The target is a bacterial molybdenum-binding transcriptional regulator, or possibly one domain of it.

Target sequence: MSKASSKTAQLKPRFRITLHGEIALGPGKVDLLEAIGRTGSISAAAREIGLSYRRAWGMVDTMNQCFKSPLVARSKGGAGGGGAELTVLGQGVIDRYRTMETKALKTVQAEWKSLSKHLNTK

Starting nanobody, numbered sequentially along the chain: EVQLVESGGGLVQAGGSLRLSCAASGRTSSIYATGWFRQAPGKERTFVARIWLKGGTIYYADSVKGRFTISRDNAKNTVYLQMNSLKPEDTAIYYCAAKVQRSPAEITYYWGQGTQVTVSS

Structure prediction before any mutation:
């Protein structure tokens, strides 16, 4: 896939779920969760997506407080003796969030196509 | 209790392919993710690939993305790692690991014995 599409217009849903004045889940937090799924480490995940460790930890802490069960938890017997791992709920939350994006895009395709004709893609 | 048995390791020329298998037995219904790690001599064990068994979501380490493919056969309780375009840097003991969650915050890993993969130039 070439970067020629850099002039191609894109519609990106950016859902934010708020709870009691906090952002419980949003695009950045889901990106972080996916990076944790890839790396098994908050520090490595933060590095991969360009966040400081302190900010990544704060985001994980906020998510874990907003949900009834943790999205990220320490494991026993992991590769480094223990680390930050996605829980079943954590992966389930990622999957549902990404499905919401896909369904939203499908729902608004006609409106998107109509609007995109007016974008200055040159 | 979960037991994991790897197979499929061996010696292969650079550019070649191998397929690793990880058969799970015991209380396999508690496994929610199975993956592969590898350990080169004198190095730490590092992540290679993981598959989530209910949703099928897959994660790869950057170093293997595009070359390795993880897949599963739920009927056989087996997870596979297809390794293509192998490089000498891929030489390692490959370990299968299963993630088990016993409570909302309690995650435990179970490990196989490892299978040696050696890639010669």
């Amino acid at each position: 896939m070439s970067k020629a599409s850099s002039k191609t217009a894109q519609l990106k849903p950016r859902f934010r779920i708020t709870l009691h004045g906090e952002i419980a889940l949003g695009p950045g937090k889901v990106d972080l969760l996916e990076a944790i799924g890839r790396t098994g480490s908050i520090s490595a995940a933060a590095r991969e997506i360009g966040l400081s460790y302190r900010r990544a930890w704060g985001m994980v802490d906020t998510m874990n407080q907003c949900f009834k069960s943790p999205l990220v938890a320490r494991s026993k017997g992991g590769a480094g003796g223990g680390g930050a791992e996605l829980t079943v709920l954590g992966q389930g939350v990622i999957d549902r969030y990404r499905t919401m994006e896909t369904k939203a895009l499908k729902t608004v395709q006609a409106e998107w196509k109509s609007l995109s004709k007016h974008l200055n893609t040159k | 209790e979960v037991q994991l048995v790897e197979s499929g390791g061996g010696l292969v020329q650079a550019g070649g392919s191998l397929r690793l298998s990880c058969a799970a037995s015991g209380r396999t219904s508690s496994i929610y993710a199975t993956g592969w790690f590898r350990q080169a001599p004198g190095k730490e064990r590092t992540f290679v690939a993981r598959i989530w068994l209910k949703g099928g979501t897959i994660y790869y380490a950057d170093s293997v993305k595009g070359r390795f493919t993880i897949s599963r056969d739920n009927a056989k309780n087996t997870v596979y790692l297809q390794m293509n375009s192998l490089k000498p840097e891929d030489t390692a003991i490959y370990y299968c690991a299963a993630k088990v969650q016993r409570s909302p915050a309690e995650i435990t890993y179970y490990w196989g014995q490892g299978t040696q993969v050696t890639v010669s130039s």

Every structure and every effect described here comes from comparing computed predictions, not from measurement.

The first variant puts phenylalanine in place of Gln101, in the binder's CDR3. The glutamine rests against target Thr87 and Val88 and hydrogen-bonds to the Val88 backbone. The binder with this mutation should bind far less avidly than the running best, which remains the starting design. No reliable bound arrangement emerges. A phenyl ring cannot supply the hydrogen bond, and its bulk may also fit poorly.

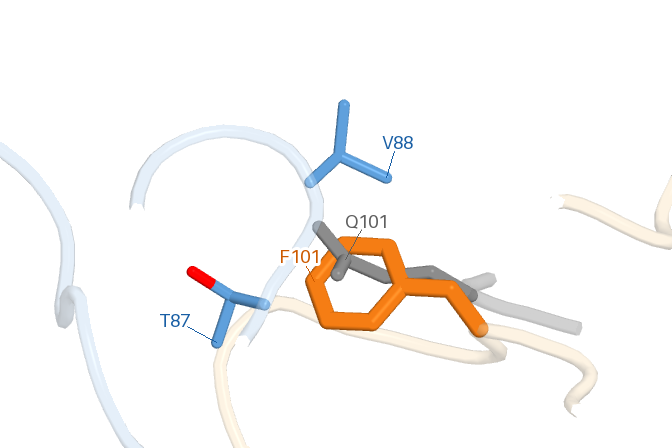
Phenylalanine (orange) in place of Gln101 (gray), with target Thr87 and Val88 in blue. Dashes in these pictures mark polar contacts in a single prediction; the description keeps to bonds found in a majority of the models.

Next comes methionine in place of Thr108, a CDR3 residue that only grazes target Lys76. The prediction marks this as probably a neutral change, and threonine stays. Methionine does settle against Lys76, but contact with a flexible lysine may be worth little.

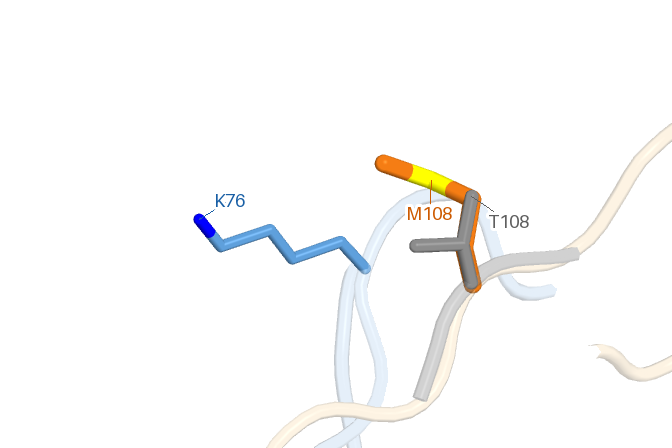
Methionine in place of Thr108, beside target Lys76.

In CDR2, a variant has glutamate in place of Tyr59. The tyrosine lies against Glu34, Gly37, Arg38 and Gln91 on the target's helices and hydrogen-bonds to Gln91. With this mutation, predicted binding suffers greatly, so it is dropped. The binder cannot be placed with confidence. Glutamate probably gives up the ring's broad packing surface while bringing a negative charge near target Glu34.

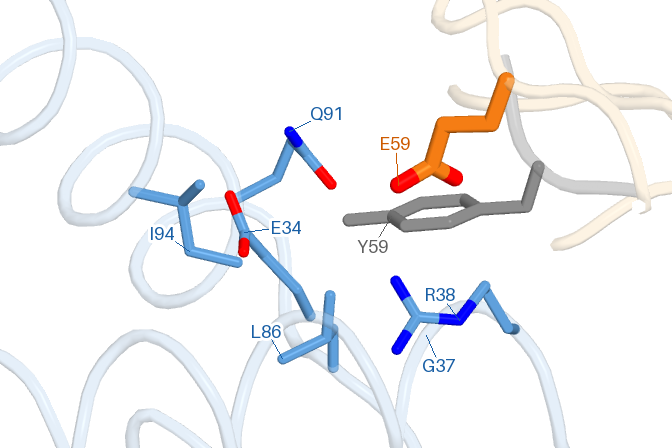
Glutamate in place of Tyr59, with target residues including Glu34, Gly37, Arg38 and Gln91.

Another variant combines glutamine in place of Tyr32 with aspartate in place of Tyr59. Tyr32, in CDR1, hydrogen-bonds to the backbone of target Leu86 and leans on Val88, while Tyr59 covers the helical patch. This binder should bind much less avidly than the running best, and both tyrosines stay. Its position is too uncertain to read contacts from. Lost aromatic packing is a plausible cause, though the blame cannot be divided between the mutations.

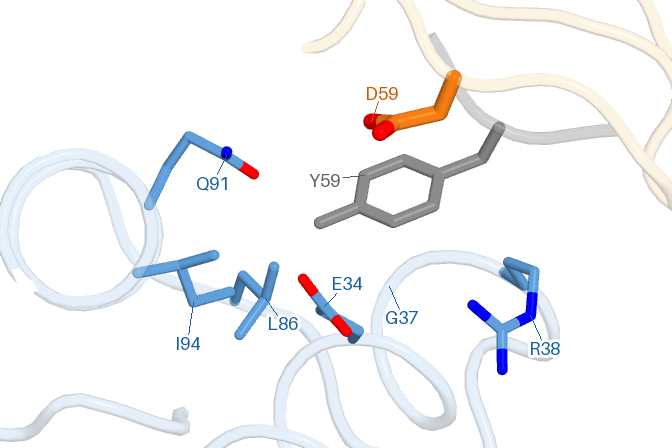
Aspartate in place of Tyr59, near target Glu34, Gly37, Arg38 and Gln91.

Back in CDR3, arginine goes in place of Tyr109. The tyrosine lies across target Ser75, Gly77, Gly78 and Glu85, hydrogen-bonds to Glu85 and pairs its backbone with that of Lys76. The computed verdict is probably a worse binder, and the mutation is set aside. Arginine keeps the backbone pairing, extends it to Gly78 and forms a salt bridge with Glu85. However, the ring's packing disappears, and in the binder's framework Phe37 loses target Ala79 while Trp111 loses Gly78 and Ala79. The new polar bonds apparently do not repay that loss.

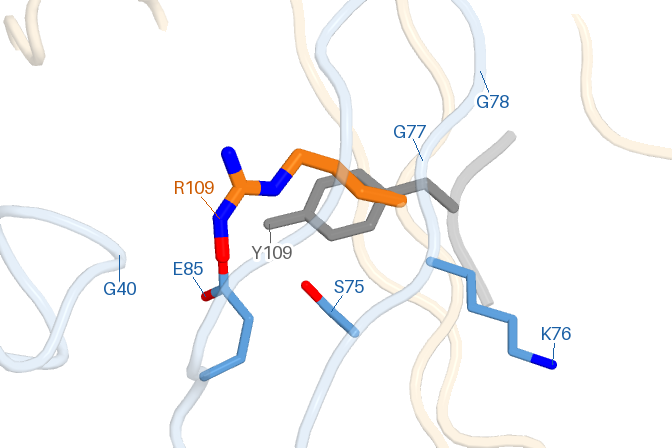
Arginine in place of Tyr109, beside target Ser75 through Gly78 and Glu85.

The next variant carries proline in place of Gly55 and leucine in place of Tyr59, both in CDR2. Gly55 just brushes target Asp95, and Tyr59 spans Glu34, Gly37, Arg38 and Gln91. For this pair, modelled binding falls steeply, and neither mutation is kept. There is no dependable model of the complex. Leucine may be a poor substitute for a flat, hydrogen-bonding ring, proline may strain the loop, or both.

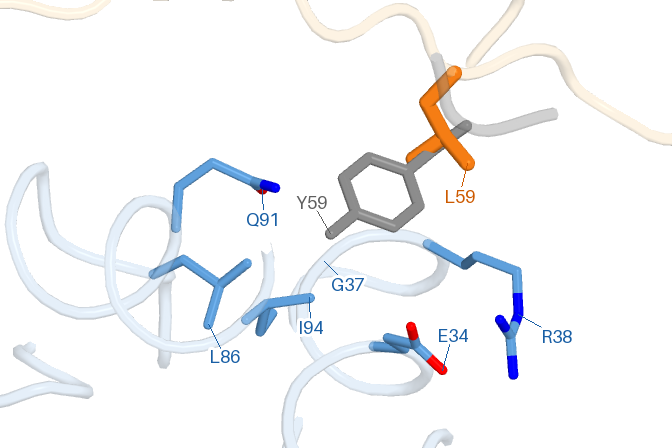
Leucine in place of Tyr59, with target Glu34, Gly37, Arg38 and Gln91 nearby.

Histidine in place of Arg50 is then paired with lysine in place of Tyr59. Arg50, also in CDR2, hydrogen-bonds to the backbone of target Gly37, within the patch that Tyr59 covers. The binder with both mutations should bind less avidly than the running best, which stands. Again the bound arrangement is uncertain. Histidine may be too short to reach Gly37, and lysine lacks a ring, but neither effect is isolated.

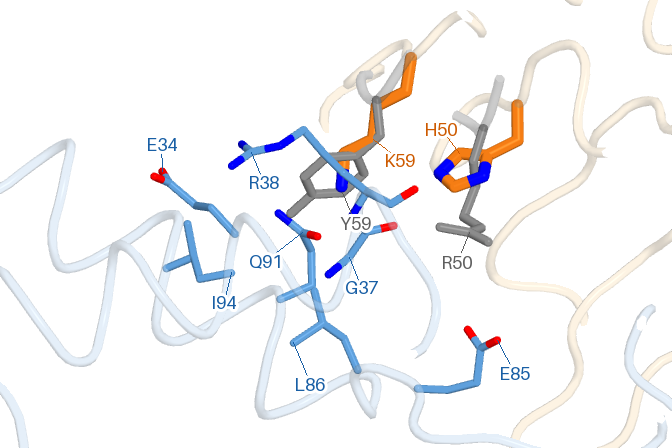
Histidine in place of Arg50 and lysine in place of Tyr59, near target Glu34, Gly37, Arg38, Glu85 and Gln91.

A further variant has valine in place of Ile107. This CDR3 isoleucine nestles against target Ser75, Glu85 and Thr87, with a backbone hydrogen bond to Lys76. The prediction reads as probably a worse binder, so isoleucine remains. Valine adds backbone pairing with target Arg74, and binder Glu106 gains a salt bridge to Lys76, but the shorter side chain now rests only on Ser75. Losing the packing against Glu85 and Thr87 seems to outweigh the gains.

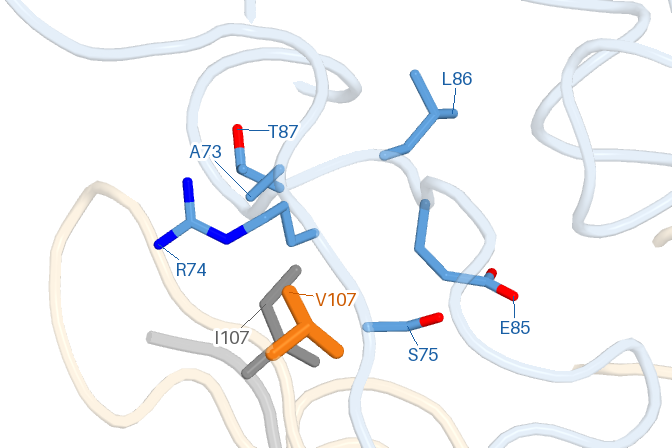
Valine in place of Ile107, among target Arg74, Ser75, Glu85 and Thr87.

Two CDR3 mutations arrive together: asparagine in place of Lys99 and tyrosine in place of Ala105. Lys99 lies against target Glu85, forms a salt bridge with it and hydrogen-bonds to the Leu86 backbone. Ala105 scarcely reaches target Pro70, Ala73 and Arg74. With this pair, predicted binding improves, and the variant becomes the running best. Tyr105 sits against Pro70, a common partnership between aromatic and proline rings. Asn99 hardly meets Glu85, but binder Arg50 takes over the salt bridge. Binder Glu106 also pairs with target Lys76, and Ile107 bonds backbone to backbone with target Arg74. The gain may come from the new ring, the rearranged polar contacts or both, so neither mutation gets sole credit.

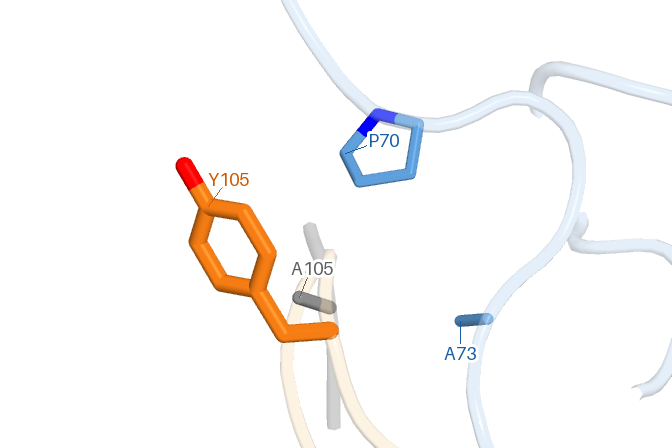
Tyrosine in place of Ala105, beside target Pro70 and Ala73.

On this new background, phenylalanine goes in place of Trp52 in CDR2. The tryptophan contacts target Leu86, Thr87 and Gln91 and hydrogen-bonds to Gln91. The resulting binder should bind more avidly than the running best, and the mutation is carried forward. Phenylalanine still meets Leu86 and Gln91 but gives up Thr87 and the hydrogen bond. These contacts do not explain the gain, although a smaller ring may fit more easily.

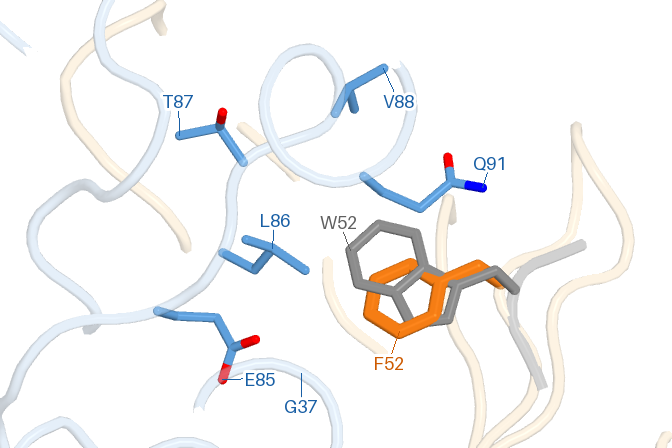
Phenylalanine in place of Trp52, near target Gly37, Leu86, Thr87 and Gln91.

Glutamate in place of Tyr59 now returns, in a running best where the tyrosine lies against target Glu34, Gly37 and Arg38 without bonding to Gln91. It is computed to be probably a far worse binder and is discarded. Glutamate makes only glancing contact with those residues. This suggests that the tyrosine's value lies largely in covering the helix, beyond any hydrogen bond it makes.

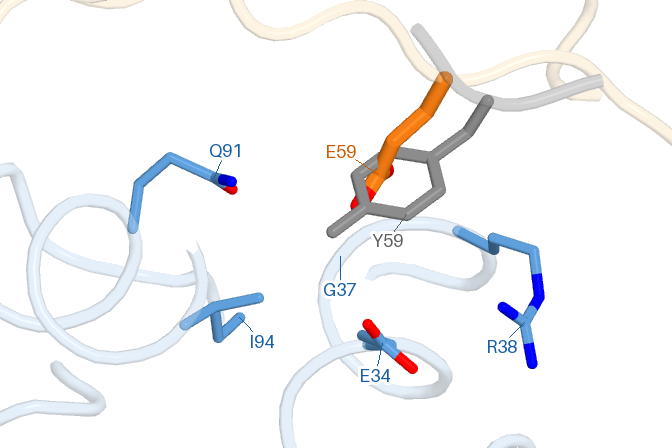
Glutamate in place of Tyr59, with target Glu34, Gly37, Arg38, Gln91 and Ile94.

Another variant joins glutamate in place of Pro104 to valine in place of Ile107. Pro104, in CDR3, skims target Ser69, Pro70, Ala73 and Thr87. Ile107 pairs with the backbone of target Arg74 and Lys76 and contacts Ser75, Glu85 and Thr87. Predicted binding is essentially unaffected, and neither mutation is adopted. Glu104 touches and hydrogen-bonds to Ser69, and binder Tyr105 gains backbone pairing with Arg74. Valine again loses Thr87, though here it keeps Glu85. The new bonds may offset valine's cost, or that cost may be smaller in this background.

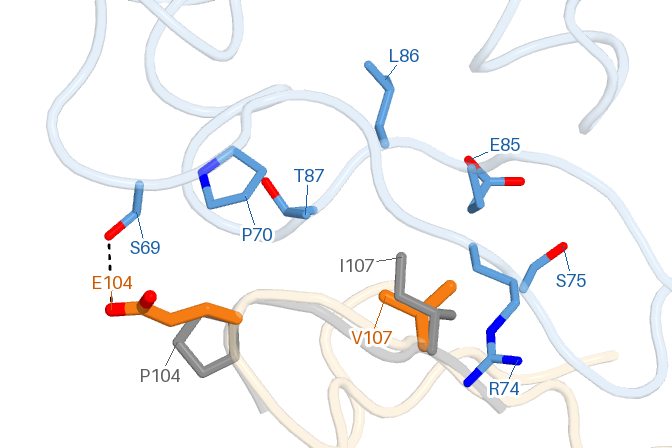
Glutamate in place of Pro104 and valine in place of Ile107, with target Ser69, Arg74, Ser75, Glu85 and Thr87.

Next is tryptophan in place of Tyr109, whose ring covers target Ser75, Gly77, Gly78 and Glu85 and whose hydroxyl bonds to Glu85. The binder with tryptophan should bind more avidly than the running best, and it takes over that role. Backbone pairing with target Lys76 persists, as does packing against Gly77, Gly78 and Glu85. The larger ring reaches target Gly40, while Ser75 and the bond to Glu85 are lost. Glycines leave the backbone open to a flat ring, so this result and the arginine variant both suggest that coverage matters more here than a polar bond to Glu85.

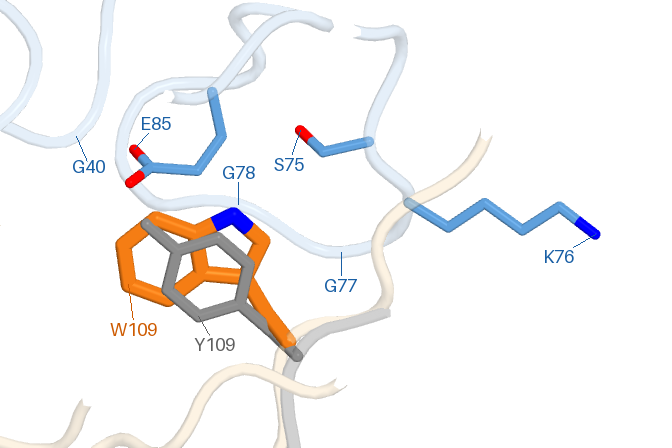
Tryptophan in place of Tyr109, beside target Gly40, Ser75 through Gly78 and Glu85.

Serine in place of Pro104 alters a residue that only lightly touches target Ser69, Pro70, Ala73 and Thr87. The expected effect is probably neutral, and proline stays. Serine's contacts are just as faint, which suggests that neither side chain contributes much at this edge.

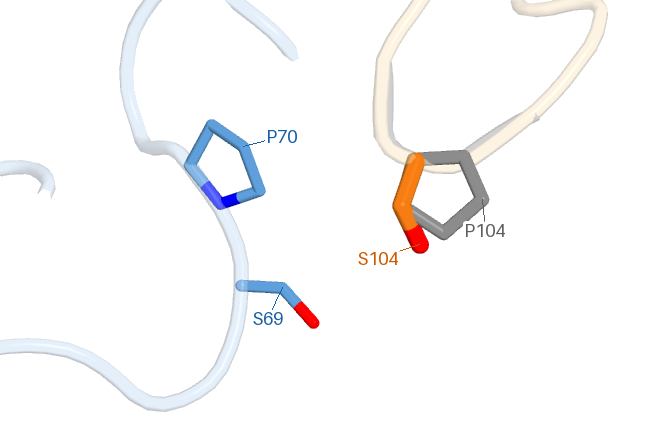
Serine in place of Pro104, near target Ser69 and Pro70.

Phenylalanine in place of Tyr105 removes the hydroxyl from the ring resting on target Pro70. As for this mutation, modelled binding is about unchanged, and tyrosine is retained. Phenylalanine keeps the Pro70 contact, so the hydroxyl appears dispensable. Elsewhere, binder Glu106 gains packing against target Lys76, while binder Thr57 loses its packing against Gln91.

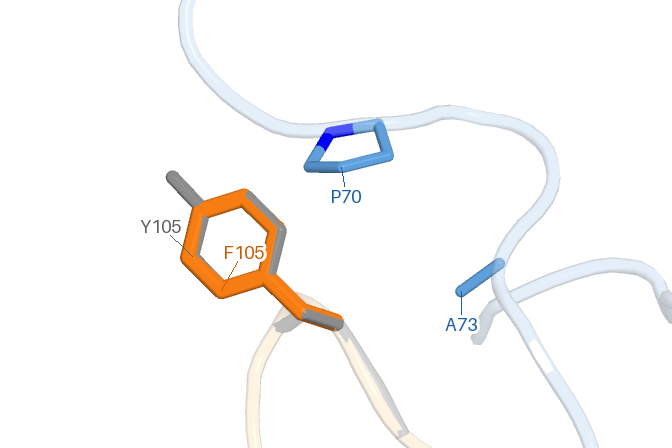
Phenylalanine in place of Tyr105, beside target Pro70 and Ala73.

The best design overall has phenylalanine in place of Trp52, asparagine in place of Lys99, tyrosine in place of Ala105 and tryptophan in place of Tyr109. It is predicted to bind far better than the starting nanobody, with a confidently modelled interface.

Final sequence: EVQLVESGGGLVQAGGSLRLSCAASGRTSSIYATGWFRQAPGKERTFVARIFLKGGTIYYADSVKGRFTISRDNAKNTVYLQMNSLKPEDTAIYYCAANVQRSPYEITWYWGQGTQVTVSS

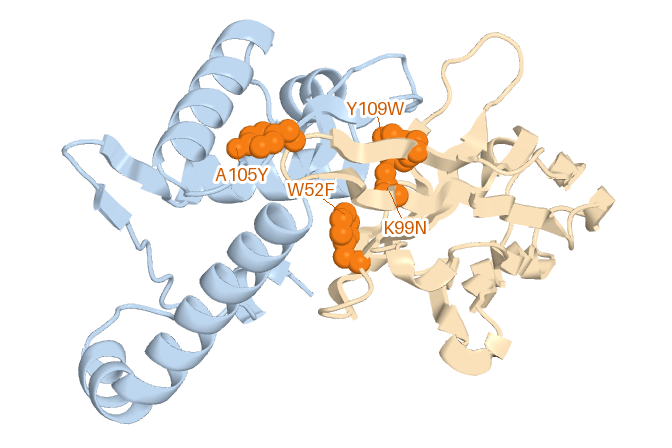
The whole final complex, with the target pale blue, the binder pale orange and the side chains that differ from the start as orange spheres.

Against this target, the predictions favor aromatic rings matched to their sites. Binder Tyr59 covers the helix around target Gly37 and Arg38, tryptophan at 109 spreads over the glycine-rich surface, and the smaller phenylalanine at 52 suits Leu86 and Gln91. At 105, either tyrosine or phenylalanine serves against target Pro70, although the gain from a ring there is seen only together with Asn99.

They also favor a CDR3 that pairs its backbone with target Arg74 and Lys76, with isoleucine at 107 to reach Thr87 and glutamine at 101 to bond to the Val88 backbone. In the final model, binder Arg50 forms a salt bridge with target Glu85, and binder Glu106 does so with Arg74 and Lys76. Binder Tyr32, Thr57 and Trp111 add hydrogen bonds, while positions 104 and 108 tolerate the mutations tried without benefiting.

The predictions argue against charged or aliphatic replacements for Tyr59, phenylalanine at 101, shortening Ile107 on its own, and trading the ring at 109 for a salt bridge.